The target is a plasmid stabilization system protein from an unclassified Pantoea, or possibly one domain of it: MHKISRQALKDINLLYNRFLSQFCPDQARKILKEIEECIDLISCFPETGKDCCHLMKGLRQYSYRGCVFYYRLHKKHVYIIRMLDGESEHNLSGKSEQ

The starting nanobody, numbered sequentially along its chain: QVQLVESGGGLVQAGGSLRLSCGASGTILSGATVGWYRQASGKQRELVASISIFYITDYADSVKGRFTISRDNAKNTVYLQMNSLKPEDTAVYYCKAEDSTEEGDEDYWGQGTQVTVSS

All structures and binding effects described here are computed, and none has been measured.

Consider T101L in the binder's CDR3, where the threonine only grazes the target's K3, I4 and L9. Does it raise, lower or preserve predicted binding? It lowers it sharply, so the starting design remains the current lead. The variant has no reliable placement on the target, and such faint original contacts do not explain why.

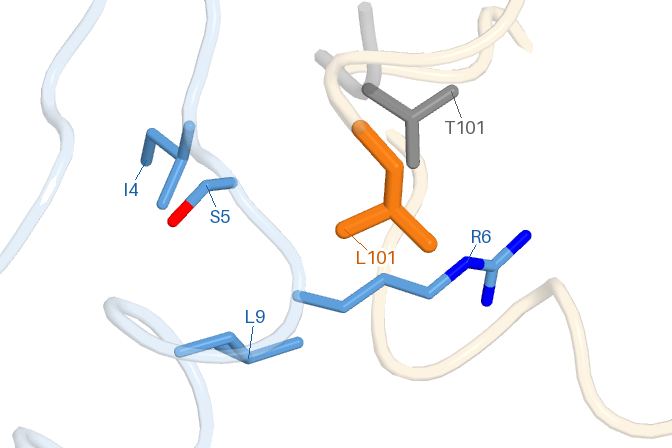
T101L beside target I4, S5, R6 and L9, with the old side chain gray, the new one orange and the target's residues blue. Dashes in these pictures mark polar contacts in a single prediction; a bond that most other predictions lack is treated as absent in the text.

The binder's F54, in CDR2, nestles among target I12, I35, E36, I39 and M83. True or false: the F54V variant is predicted to bind less tightly than the current lead. True, and by a wide margin. No dependable complex emerges, probably because valine is too short to fill this mostly hydrophobic pocket as a ring does.

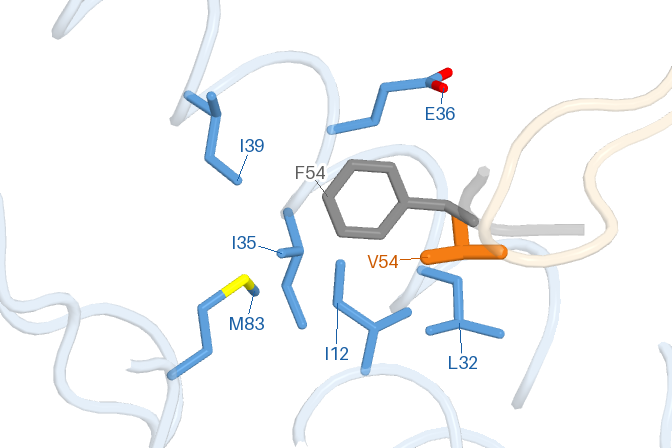
F54V laid onto the earlier design's pose, near target I12, I35, E36, I39 and M83.

S52, also in CDR2, hydrogen-bonds to the target's E36. Is complex formation favoured or disfavoured by S52K? Strongly disfavoured, in the prediction, with no trustworthy arrangement of the two chains. Lysine could in principle pair with glutamate, but it may be too long for a space that suits serine.

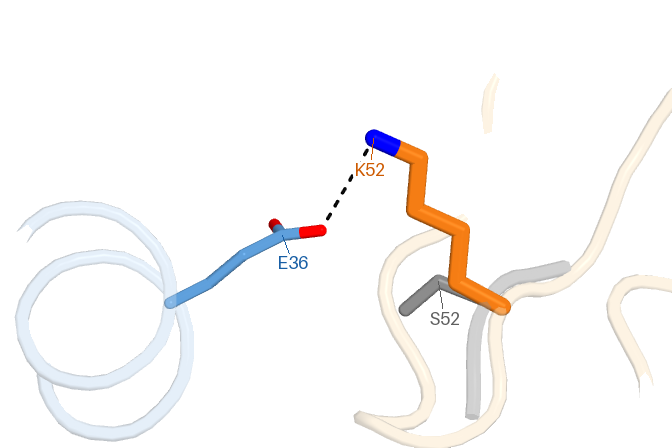
S52K next to target E36.

Take D99G, which removes a CDR3 aspartate that just brushes target K3. Does modelled binding rise, fall or hold? It falls steeply, and the variant's position on the target is uncertain. So slight a contact explains little; the aspartate may instead help shape its own loop.

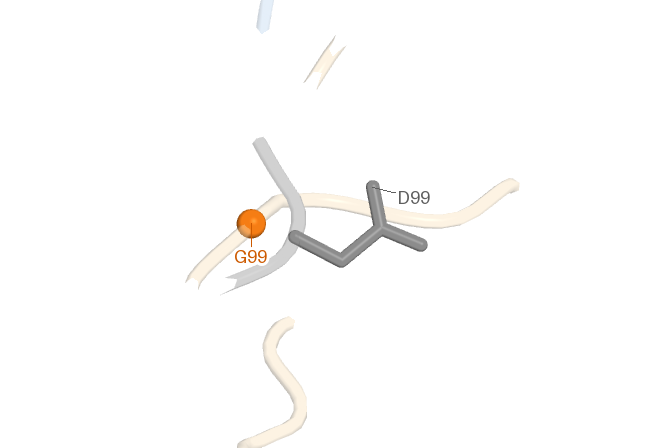
D99G laid onto the earlier design's pose, with no target residue close enough to draw.

F54G removes the whole binder side chain that lies against target I12, I35, E36, I39 and M83. True or false: this variant is expected to bind less tightly than the current lead. True, far less tightly. As with valine, no convincing complex forms, which suggests that the pocket needs a large occupant.

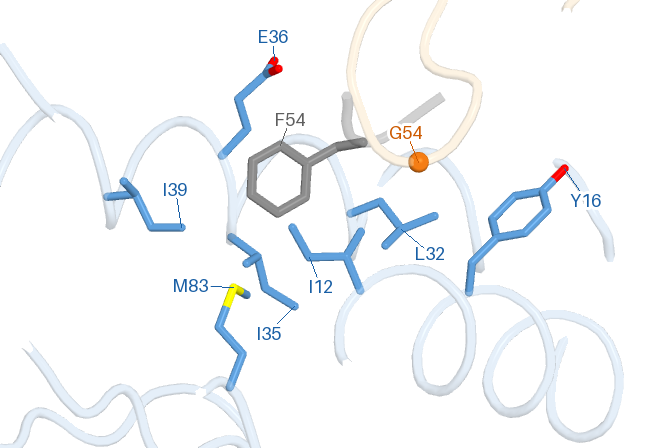
F54G laid onto the earlier design's pose, near target I12, I35, E36, I39 and M83.

F54Y adds a hydroxyl to that same ring, among target I12, I35, E36, I39 and M83. Does the prediction favour or disfavour complex formation? It favours it, and the variant becomes the current lead. Y54 keeps those contacts except I35, and now both touches and hydrogen-bonds to the target's H2. The binder's neighbouring Y55 also gains contact with target I12. Tyrosine probably succeeds by filling the pocket while offering a polar tip to the histidine.

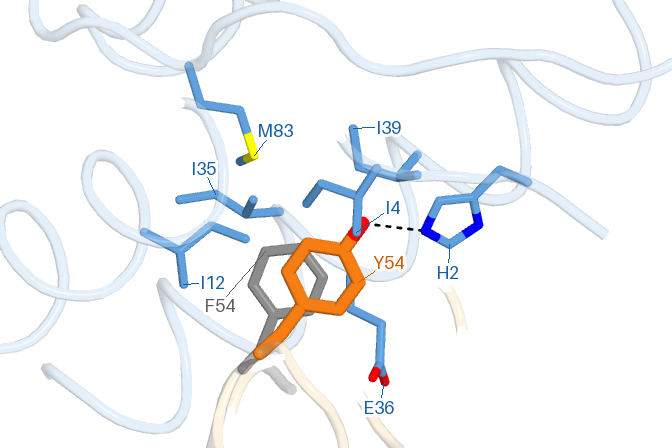
F54Y among target H2, I4, I12, I35, E36, I39 and M83.

Consider T101L again, now with Y54 in place and the threonine still skimming target K3, I4 and L9. Does it raise, lower or preserve predicted binding? It lowers it greatly, once more leaving no reliable complex. Leucine's bulk, or the loss of threonine's hydroxyl, may unsettle CDR3 in both backgrounds.

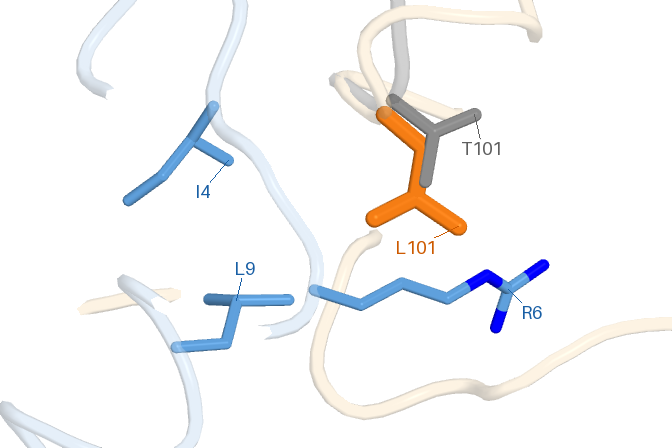
T101L beside target I4, R6 and L9.

The binder's S100, in CDR3, forms a backbone-to-backbone hydrogen bond with target I4. True or false: S100L weakens predicted binding relative to the current lead. True, and severely. The variant cannot be placed with confidence. Leucine has the same backbone groups as serine, so the original bond does not account for the loss.

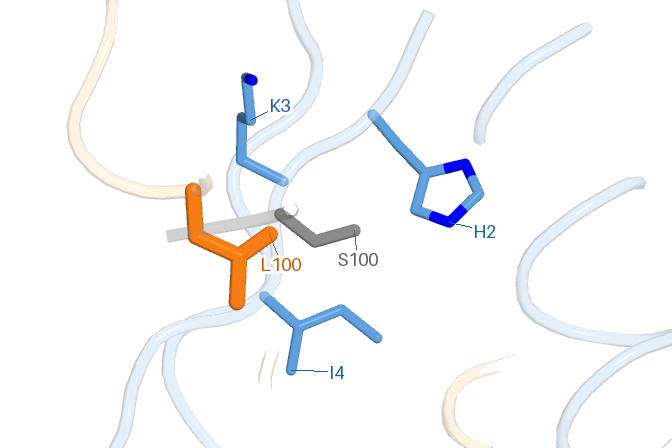
S100L near target H2, K3 and I4.

I56, in CDR2, rests against L32, K33 and E36 on a target helix. Is complex formation favoured or disfavoured by I56G? It is predicted to be heavily disfavoured, and no clear binding geometry remains. Glycine likely gives up the nonpolar contact with that helix and may also loosen the loop that carries Y54.

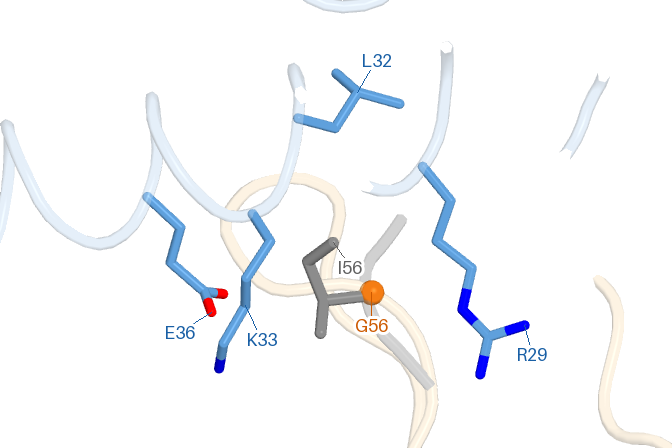
I56G laid onto the earlier design's pose, near target R29, L32, K33 and E36.

Take S100A, which trims the hydroxyl from the binder serine whose backbone bonds to target I4. Does computed binding rise, fall or hold? It drops a long way, with no credible placement on the target. Alanine is smaller than serine, so crowding alone is unlikely to explain the losses at this position.

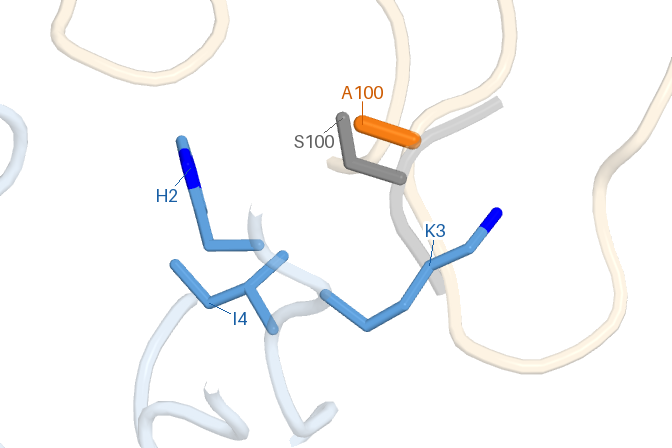
S100A near target H2, K3 and I4.

In CDR1, the binder's I28 leans on target R6. True or false: the I28D variant is expected to bind less tightly than the current lead. True, by a large margin, and the complex is left ill-defined. An acid beside an arginine looks attractive, but nonpolar contact may matter more here, especially as the binder's E103 already forms a salt bridge with R6.

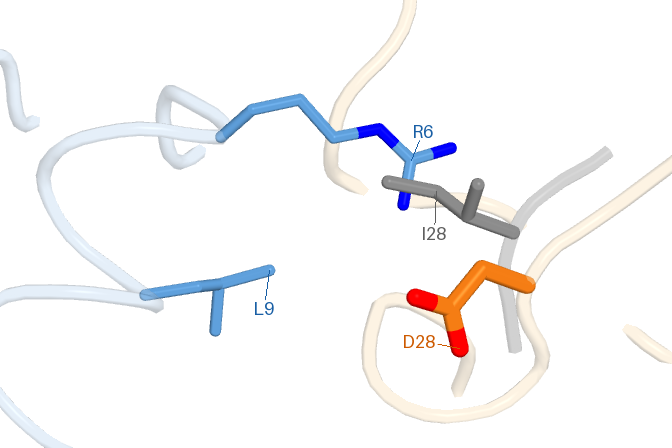
I28D beside target R6 and L9.

D99L puts a hydrophobic side chain where the binder's aspartate lightly touches target K3. Is complex formation favoured or disfavoured? Markedly disfavoured, according to the prediction, which finds no secure fit. Glycine and leucine both remove the negative charge, so that charge, or aspartate's effect on the loop, may be what counts.

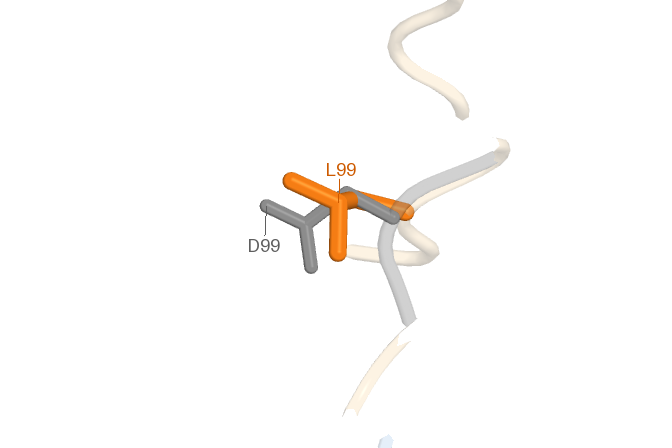
D99L laid onto the earlier design's pose, with no target residue close enough to draw.

Consider S100W, which sets a double ring on the binder residue whose backbone pairs with target I4. Does it raise, lower or preserve predicted binding? It lowers it drastically. With no dependable complex to inspect, the cause is unclear, though this particular ring may fit poorly beside the target's N-terminus.

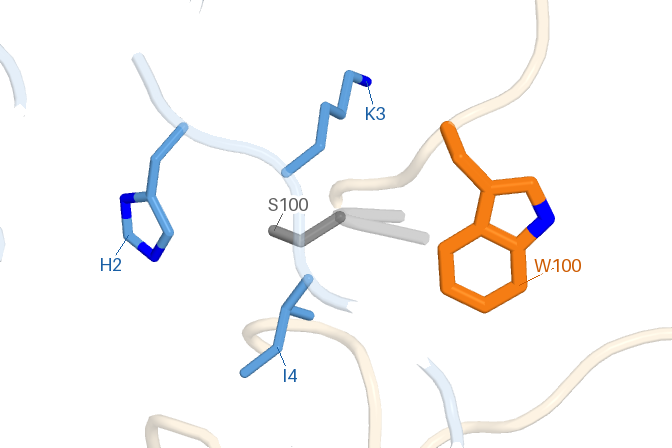
S100W laid onto the earlier design's pose, near target H2, K3 and I4.

I56V shortens by one carbon the binder side chain lying against target L32, K33 and E36. True or false: this variant is predicted to bind less tightly than the current lead. False; it is predicted to bind more tightly, and F54Y/I56V becomes the current lead. V56 touches the same target residues, so the contacts do not explain the gain. Unlike glycine, valine keeps a branched nonpolar group, and it may sit a little more comfortably than isoleucine.

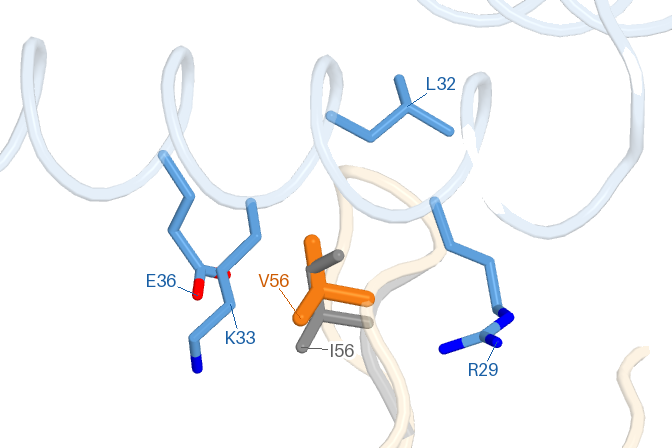
I56V against target R29, L32, K33 and E36.

S52N swaps in an amide for the binder hydroxyl that hydrogen-bonds to target E36. Does the prediction favour or disfavour complex formation? It strongly disfavours it. N52 still hydrogen-bonds to E36, but the binder's V56 loses its contact with that glutamate. Taken with the lysine result, this suggests that anything longer than serine disturbs the fit of CDR2, even when the bond survives.

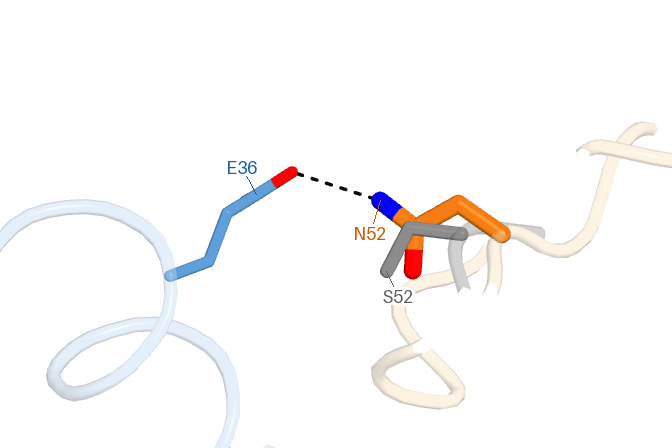
S52N next to target E36.

Take G31F in CDR1, where the glycine makes only glancing contact with target L9. Does expected binding rise, fall or hold? It falls substantially, and the variant finds no well-defined place on the target. There may be no room for a ring, or the loop may need a backbone shape that glycine adopts most easily.

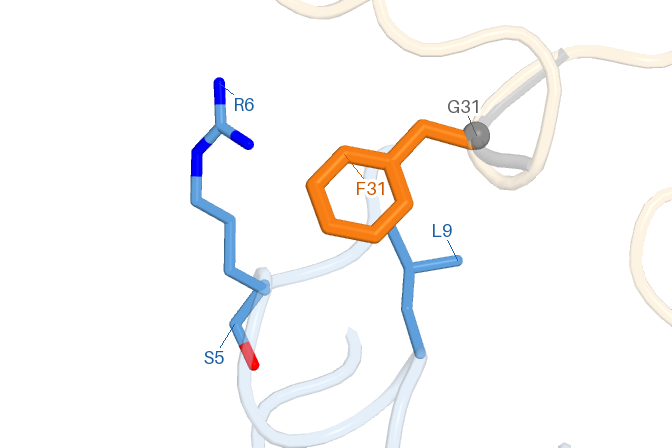
G31F laid onto the earlier design's pose, near target S5, R6 and L9.

S100Y places a phenol ring on the binder residue that bonds backbone to backbone with target I4. True or false: this variant is predicted to bind less tightly than the current lead. False; predicted binding is tighter, and the mutation is kept. Y100 retains the bond to I4 and adds contacts with target M1 and H2, while the binder's D105 loses its salt bridge with target K3. The new contacts apparently outweigh that loss. Since alanine, leucine and tryptophan all fare badly, the gain seems specific to tyrosine's shape or to its hydroxyl, a group serine also has.

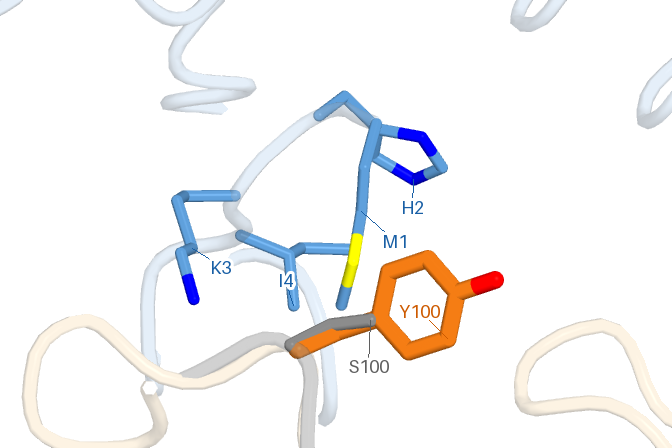
S100Y beside target M1, H2, K3 and I4.

The best design overall is F54Y/I56V/S100Y, which is predicted to bind far better than the starting nanobody, although its modelled interface is only moderately certain. Its sequence is: QVQLVESGGGLVQAGGSLRLSCGASGTILSGATVGWYRQASGKQRELVASISIYYVTDYADSVKGRFTISRDNAKNTVYLQMNSLKPEDTAVYYCKAEDYTEEGDEDYWGQGTQVTVSS

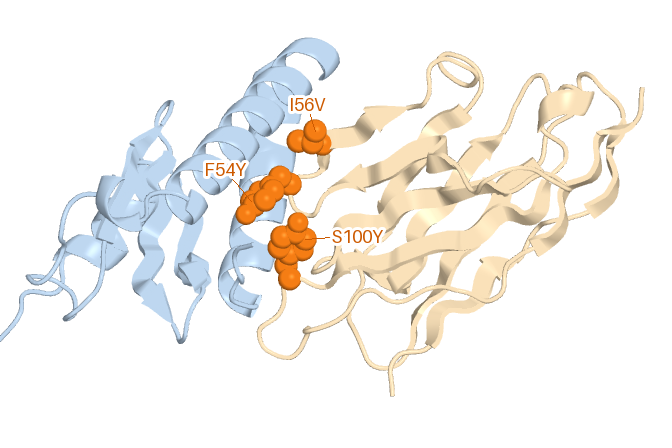
The whole final complex, with the target pale blue, the binder pale orange and the side chains that differ from the start as orange spheres.

For this target, the predictions favour a binder that covers the helical face with CDR2 and holds the N-terminal stretch with CDR3. In CDR2, position 54 needs an aromatic ring for the pocket formed by target I12, E36, I39 and M83, preferably tyrosine, which also bonds to H2. Position 56 suits a compact, branched nonpolar residue against target L32, K33 and E36, and position 52 suits a small serine bonded to E36. Binder I53 touches target I4, and binder Y55 meets target I12, N13 and Y16, though no round tests alternatives to either.

In CDR3, the predictions favour tyrosine at 100, with its ring against target M1 and H2 and its backbone bonded to I4. The binder's E103 and G104, also untested, supply a salt bridge to target R6 and a backbone hydrogen bond to target K3. In CDR1, isoleucine at 28 is preferred to aspartate against target R6.

The changes that the predictions warn against are small residues at 54, glycine at 56, longer side chains at 52, and alanine, leucine or tryptophan at 100. They also caution against adding a charge merely because an opposite one lies nearby, or treating light contact as freedom to mutate: the binder's G31, D99 and T101 hardly meet the target, yet every replacement tried there is predicted to be very costly.